A tryptophan on a β-strand is the most distinctive residue of this site on CyaY, an iron-sulfur cluster assembly protein from Azotobacter vinelandii. The binder is an antibody Fv. Every structure and binding effect described here is computed, not measured.

Target: MSLTEARFHELIDDLQQNVEDVFEDSDLDVDLENSAGVLSVRFENGSQLILSRQEPLRQLWLAARSGGFHFDYDEAGGRWICDASGDSLGELLARVTLEQIGEELEFPEL

Starting design: VH: QVTLVESGGGVVQPGRSLRLSCAFSGFSLSTSGMGVGWIRQAPGKGLEWVAHIYWEDDKYYNPALKSRFTISRDNSKNTLYLQMNSLRAEDTAVYFCARIYFGSDFLFDYWGQGTTVTVSS VL: DIQMTQSPSFLSASVGDRVSITCKASQDIRRYVAWYQQKPGKAPKLLIYYASYLQSGVPDRFSGSGSGTDFTLTISSLQPEDFATYYCQQYYSWPYTFGQGTKLEIK

In silico complex, binder last:
């Protein structure tokens, strides 16, 4: 893997800020908390999304109602890619948000 | 403390039905990221996934068992059920109830002690 | 279905030994492997998830490694309470499947 520790954390910080911005710019009532590098999104219905960083693996982890998803950064594409399905993080965030709260949100290239 | 207690096992003839129950405490199935399921173990054999249910009532079955087994729950009693129809000798096993938790990557983190089902003439 | 094949099926060891149990998947499952411990007459207990992450409350003498198709559970210094049967499990794709088990007994 070619990611340095510093670049990995920069990439994770950037994606977490983009995700926060999507939810903050929406009309949705969500509780956003970023603590110790872990982003938690809690919806009104009590469900949540959790985005955490796994530095030794250089991975982003997403916990959602439908499961746990693990992402590697694709340097060539500039996106985070699920190691099991091949979905981008943006595609998967849109899907799990729709599944959990019935809302269609657009996420940037992540 | 999380506990799960299975009941309803026994000796039955092939072709009959049996309903298993699992009473659980220390968590609520209505909490997001929770699930409960059934895993079985035939005598001297390994573990086999039977079925599980998530907090939103999404249900998943082992394809080999789906036609005969139905998972359900009663939230007012904190109880999980497994309806087993058209029982066969190969269904003889200890049936475990187990919790699924998102914090353990949606794996079975707490298990009951199991209830024994014996299908024989 | 993804088959999980454990080796050895049976292992005899002494207290204080370092032991390793392997699990081979029939296809690439990335790191989607869990390990369980089961003592006679008791339910399984989750030890390891995502190939190498220790479940809460599990002693750190247990460790897991591997990716792709080959996975290993290691006990660094065997204790009397570790004599049990160990199962690997894949959760890469449905249906989830278990290995056939490795029985660890005292020498």
């Amino acid at each position: 893997m070619s990611l340095t520790e510093a670049r990995f954390h920069e990439l994770i910080d950037d994606l977490q800020q983009n995700v926060e911005d999507v939810f903050e710019d929406s009309d949705l009532d969500v509780d956003l908390e970023n603590s110790a590098g872990v982003l938690s999104v809690r919806f009104e219905n009590g469900s949540q999304l959790i985005l955490s960083r796994q530095e030794p693996l250089r991975q982003l982890w997403l916990a959602a109602r439908s499961g746990g998803f693990h992402f590697d950064y694709d340097e060539a594409g500039g996106r985070w890619i699920c190691d099991a399905s091949g979905d981008s993080l943006g595609e998967l965030l849109a899907r799990v948000t729709l599944e959990q709260i019935g809302e269609e949100l657009e996420f940037p290239e992540l | 403390q999380v506990t799960l207690v299975e009941s309803g096992g026994g000796v039955v003839q092939p072709g009959r039905s049996l309903r298993l129950s699992c009473a659980f405490s220390g968590f609520s199935l209505s909490t997001s990221g929770m699930g409960v399921g059934w895993i079985r173990q035939a005598p001297g054999k390994g573990l086999e996934w039977v079925a599980h249910i998530y907090w939103e009532d999404d249900k998943y079955y082992n394809p080999a068992l789906k036609s005969r087994f139905t998972i359900s729950r009663d939230n007012s009693k904190n109880t999980l059920y497994l309806q087993m129809n058209s029982l066969r000798a190969e269904d003889t096993a200890v049936y475990f109830c187990a919790r699924i938790y998102f914090g353990s990557d949606f794996l079975f983190d707490y298990w009951g002690q199991g209830t024994t089902v014996t299908v024989s003439s | 279905d993804i088959q999980m094949t454990q080796s050895p099926s049976f292992l005899s060891a002494s207290v204080g030994d370092r032991v390793s149990i392997t699990c081979k998947a029939s296809q690439d499952i990335r790191r989607y492997v869990a390990w369980y411990q089961q003592k006679p007459g008791k339910a399984p207990k989750l030890l390891i998830y995502y190939a190498s992450y220790l479940q809460s409350g599990v002693p750190d003498r247990f460790s897991g490694s591997g990716s792709g198709t080959d996975f290993t559970l290691t006990i660094s210094s065997l204790q009397p309470e570790d004599f049990a049967t160990y199962y690997c499990q894949q959760y890469y794709s449905w249906p989830y499947t278990f290995g056939q088990g490795t029985k660890l007994e005292i020498k």

Binder residues carry H: for the heavy chain or L: for the light, numbered sequentially along each chain; target residues have no prefix. Each mutant is made from, and compared with, the best design so far, called the reference. The first reference, the starting design, has no reliable placement on CyaY.

## Mutant 1

What does L:R31->V/L:Y32->H/L:Y53->V do in CDR-L1 and CDR-L2?

Result: The prediction is just as poor as before. Removing a positive charge and replacing two tyrosines leaves the antibody without a settled position, so there are no contacts to interpret.

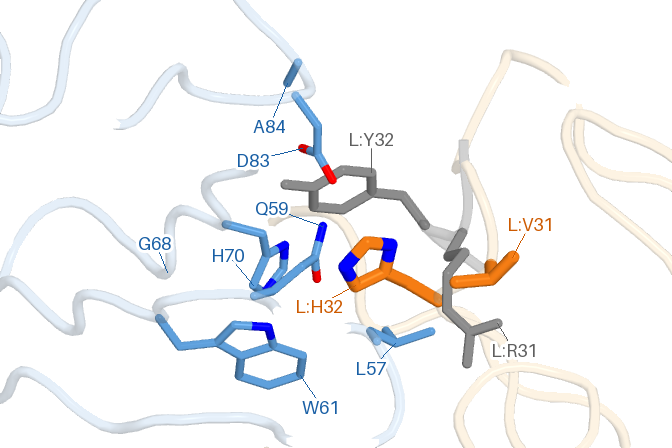
L:R31->V/L:Y32->H near L57, W61, H70 and D83, with old side chains gray, new ones orange and target residues blue. In every panel, a dashed line is a polar contact in that particular model; the description keeps to bonds found in a majority of the models.

## Mutant 2

How does L:R31->M/L:Y32->H/L:Y53->D fare at the same positions?

Result: Predicted binding remains equally poor. With a flexible methionine and an acidic aspartate, the placement is still uncertain, and the starting design stays the reference.

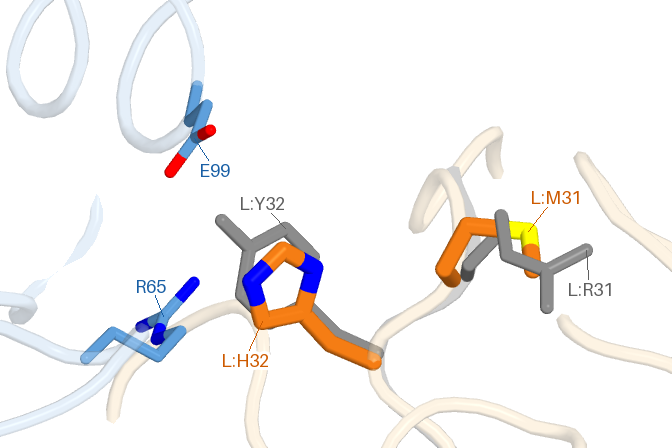
L:R31->M/L:Y32->H near R65 and E99, with the old binder superimposed on the new pose.

## Mutant 3

What follows from H:F102->W/L:R30->K/L:W94->Y/L:Y96->W?

Result: The predicted effect is strongly positive, and this becomes the reference. The antibody now has a defined position, with H:W102 of CDR-H3 against I50 and A63. L:K30 only grazes D83, while L:Y94 and L:W96 make no lasting contact. A broad indole ring plausibly suits those nonpolar strand residues, but the four substitutions come together, so none can take the credit.

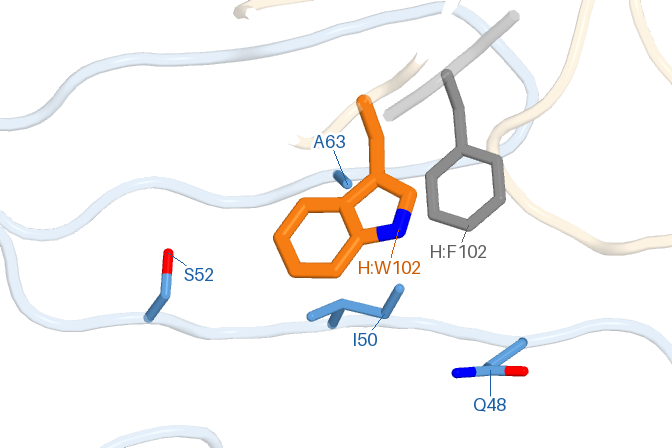
H:F102->W beside Q48, I50, S52 and A63.

## Mutant 4

What happens with H:W55->D/H:E56->Y/L:Y32->N?

Result: This mutant comes out far behind in the prediction. In the reference, H:W55 rests on A64 and R65, and H:E56 forms a salt bridge with R65 and a hydrogen bond to S47. L:Y32 lies against H70, D83 and A84, hydrogen-bonding to H70 and D83. The mutant has no reliable pose, and any of these losses could be responsible.

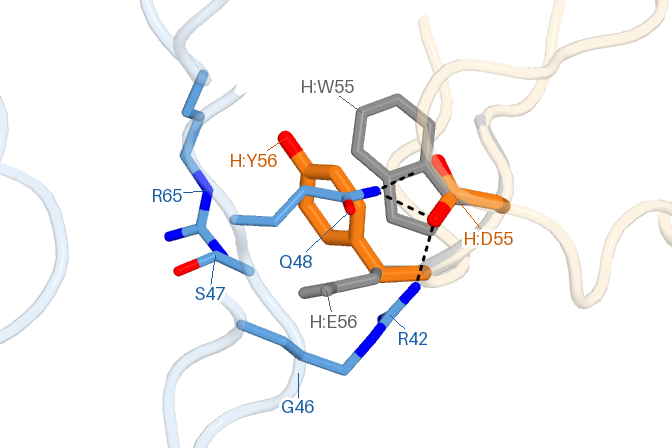
H:W55->D/H:E56->Y near S47, Q48 and R65, with the old binder superimposed on the new pose.

## Mutant 5

Where does H:G33->A/H:M34->V/H:S104->N/L:Y94->T lead?

Result: It is predicted to strengthen binding, and all four substitutions enter the reference. Of the new residues, only H:A33 in CDR-H1 reaches the target, brushing Q48 and I50 where glycine has no stable contact. Its neighbour H:S32 trades packing against Q48 for a hydrogen bond to that residue's backbone, and also meets R65. H:W55 exchanges A64 for N45, and H:E56 loses its bond to S47. The added methyl may help seat the loop, though this mutant does not isolate it.

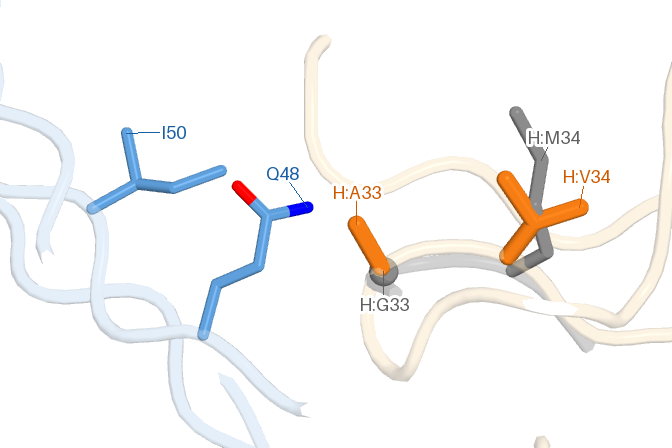
H:G33->A/H:M34->V beside Q48 and I50.

## Mutant 6

What comes of replacing two rings through H:H52->L/H:Y101->T?

Result: The prediction is about level, so the reference stays. Neither position holds a target contact before or after. Elsewhere, H:S32 moves its hydrogen bond from the backbone of Q48 to that of G46, H:Y54 bonds to the A64 backbone, and some packing on N45 and R65 is lost. These shifts may offset one another.

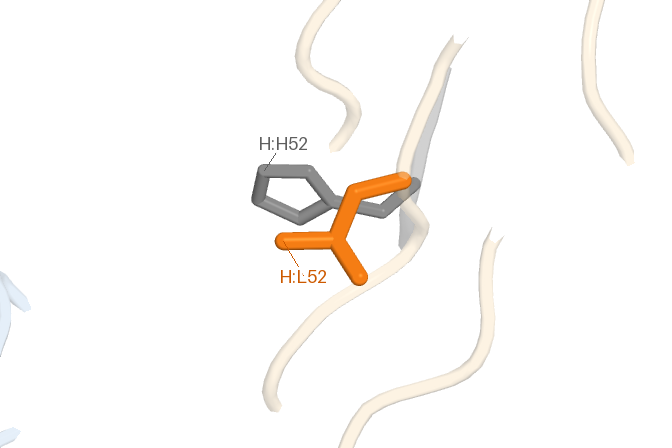
H:H52->L, with no target residue close enough to draw.

## Mutant 7

How does H:E56->D/H:G103->S/L:T94->Y compare?

Result: The predicted effect is strongly negative. H:D56 forms a salt bridge with R65, whereas H:E56 in this reference no longer engages the target. H:S32 loses its contact with R65, and the other two substituted positions remain unengaged. The contacts do not explain so large a drop, but they show that a new salt bridge is no guarantee of improvement.

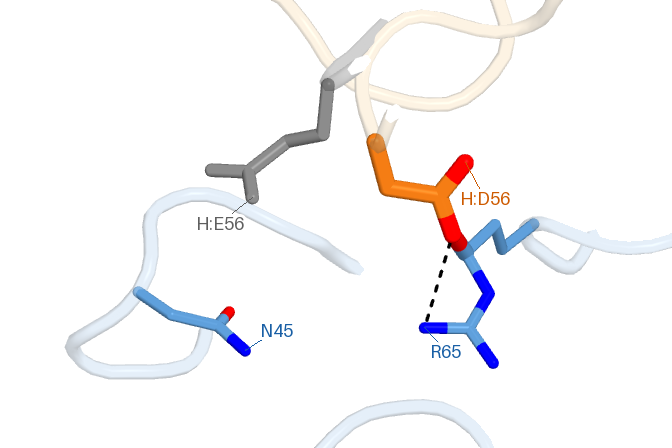
H:E56->D beside N45 and R65.

## Mutant 8

What is the effect of H:G103->S/L:Y53->W?

Result: The pair is predicted to weaken binding greatly. L:Y53 in the reference nestles against Q54, P56, L57 and W61, while the mutant cannot be placed with confidence. Tryptophan may be too bulky for that spot, but the serine could also be the cause.

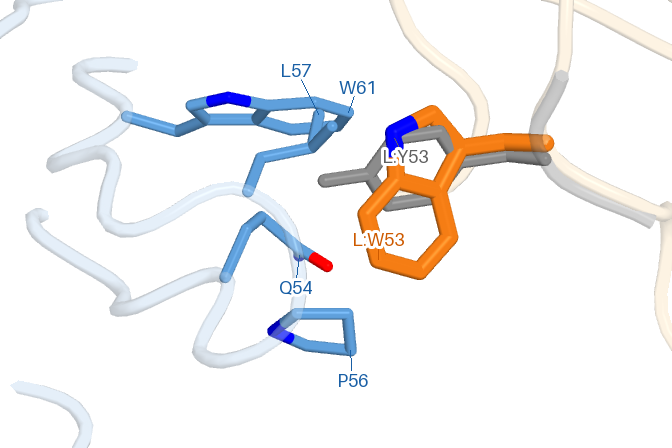
L:Y53->W beside Q54, P56, L57 and W61.

## Mutant 9

What does H:Y101->T/H:G103->M do in CDR-H3?

Result: Predicted binding is essentially unchanged, and the reference stands. Neither position contacts the target steadily, even with methionine's long side chain. H:S32 lets go of R65, and H:W55 of N45 and G46, at no evident net cost.

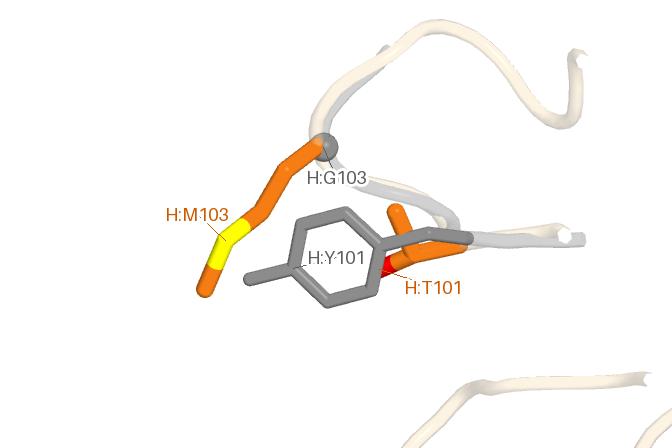
H:Y101->T/H:G103->M, with no target residue near enough to show.

## Mutant 10

How does the single substitution H:W55->Y fare?

Result: The predicted effect is roughly neutral, so tryptophan stays. It spreads over N45, G46, S47 and R65; the smaller tyrosine keeps R65 and hydrogen-bonds to the N45 backbone. Meanwhile the H:T31 backbone bonds to R42 and L:Y92 meets A84, but H:S32 loses its Q48 bond and R65 contact. Either aromatic ring seems able to lie against the arginine.

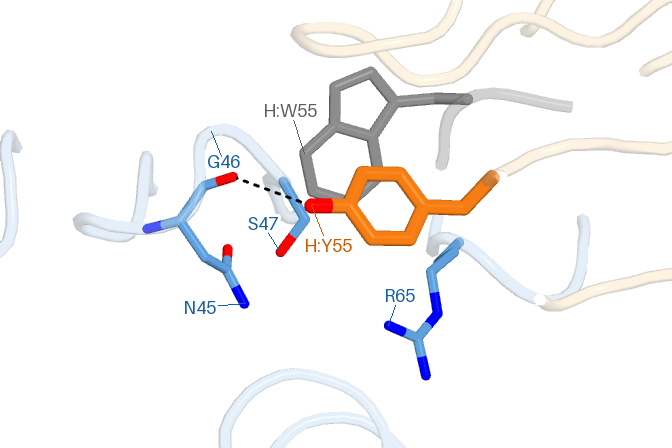
H:W55->Y beside N45, G46, S47 and R65.

## Mutant 11

What happens when H:A33->V adds two methyl groups?

Result: Valine comes out ahead in the prediction and joins the reference. Where alanine only skims Q48 and I50, valine sits against both and also reaches A63. This substitution stands alone, so the gain is its own, probably because the branched side chain covers more of the nonpolar patch it shares with H:W102.

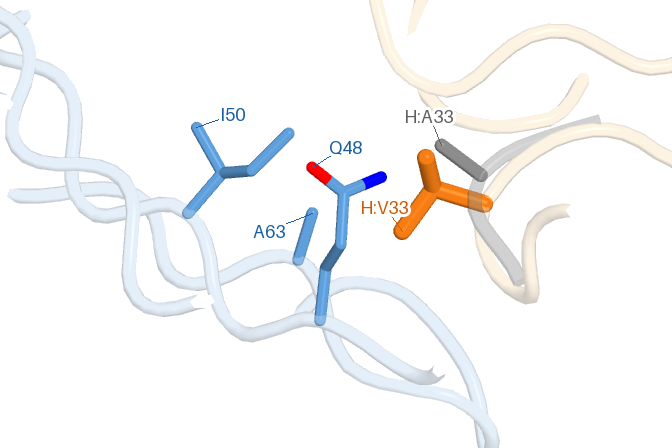
H:A33->V beside Q48, I50 and A63.

## Mutant 12

What follows from H:V33->A/H:G103->S?

Result: The predicted effect is negative. Alanine gives up A63 and touches Q48 and I50 only lightly, which could account for the decline. H:S103 has no stable contact. Every mutant carrying it falls behind, but always with other substitutions, so its share is uncertain.

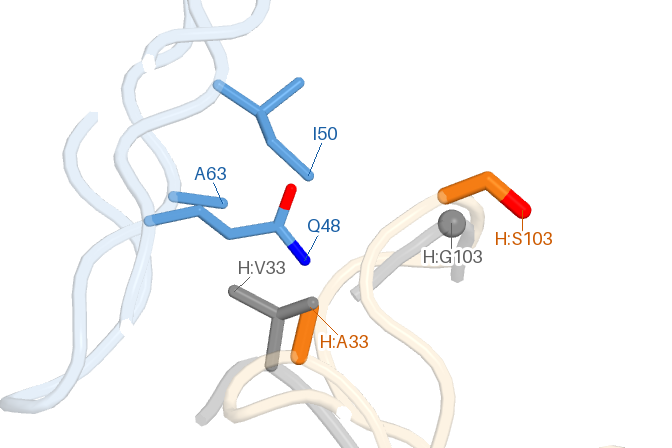
H:V33->A/H:G103->S with Q48, I50 and A63.

## Mutant 13

Where does H:H52->L/H:Y101->T/H:G103->Q land?

Result: It comes out about even in the prediction and is not carried forward. None of these positions engages the target in either design. H:Y54 gains a hydrogen bond to the A64 backbone while H:V33 slips off Q48, possibly a balanced trade.

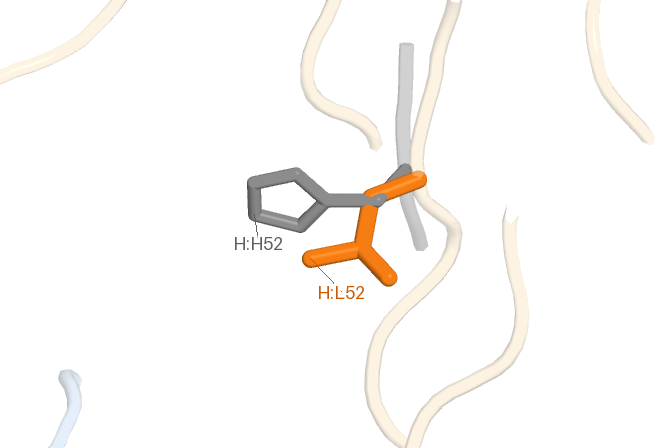
H:H52->L, with no target residue within drawing range.

## Mutant 14

What does H:Y101->T do by itself?

Result: It is predicted to weaken binding sharply. Neither tyrosine nor threonine holds a target contact, so the effect is presumably indirect, perhaps through loop shape. H:S32 loses S47, R65 and its bond to the Q48 backbone, while H:V33 picks up S47 and H:W102 picks up Q48 and L49. Yet mutants 6, 9 and 13 carry the same threonine and stay level. Their other substitutions may compensate, though the contacts do not establish how.

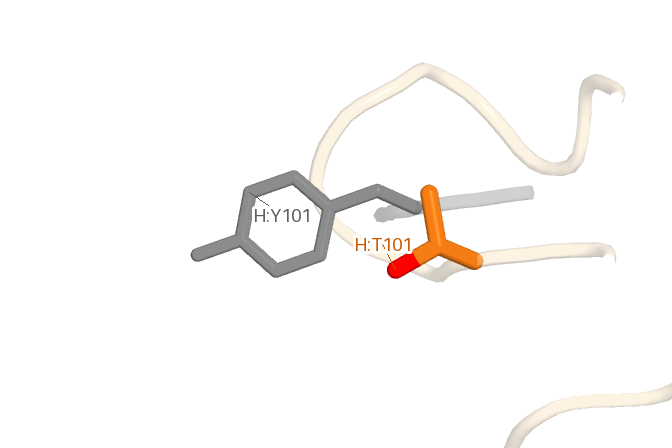
H:Y101->T, with no target residue close enough to appear.

## What the predictions favor

The best design is mutant 11, which combines the substitutions of mutants 3 and 5 with H:A33->V. It comes out far ahead of the start in the prediction, with moderate confidence in its modelled interface.

Final design: VH: QVTLVESGGGVVQPGRSLRLSCAFSGFSLSTSVVGVGWIRQAPGKGLEWVAHIYWEDDKYYNPALKSRFTISRDNSKNTLYLQMNSLRAEDTAVYFCARIYWGNDFLFDYWGQGTTVTVSS VL: DIQMTQSPSFLSASVGDRVSITCKASQDIKRYVAWYQQKPGKAPKLLIYYASYLQSGVPDRFSGSGSGTDFTLTISSLQPEDFATYYCQQYYSTPWTFGQGTKLEIK

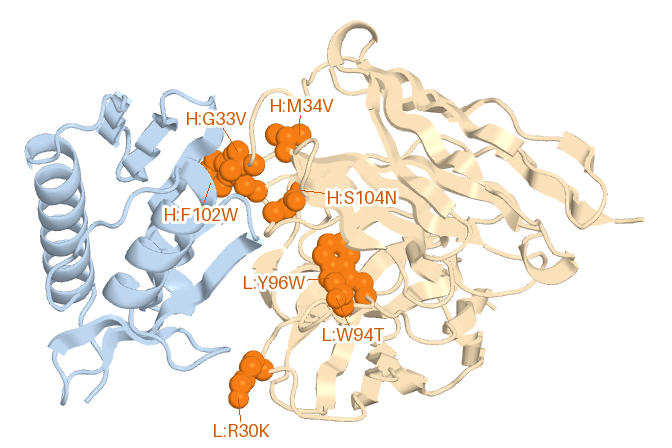
The final complex, with the target pale blue, the binder pale orange and side chains that differ from the start as orange spheres.

The predictions favor nonpolar cover over I50 and A63. The clearest evidence is H:V33, which outperforms alanine; H:W102 shares that patch, and H:F106 extends the cover from A63 to G67 and G68. Nearby, the small polar H:S32 bonds to the Q48 backbone. R65 takes a salt bridge from H:D58 and an aromatic ring at H:55, where tryptophan and tyrosine do about equally well.

Around the target's W61, the modelled interface relies on tyrosines, which offer both a flat face and a hydroxyl. L:Y49, L:Y50 and L:Y53 lie against W61, with L:R31 on neighbouring L57. L:Y50 hydrogen-bonds to Q59 and D83, L:Y32 to H70 and D83, and H:D105 to H70.

The predictions argue against replacing H:Y101 with threonine alone, even though it makes no steady contact. With less certainty, since they appear only in combinations, they also discourage serine at H:103, tryptophan at L:53, and small polar residues in place of the rings at H:55 and L:32.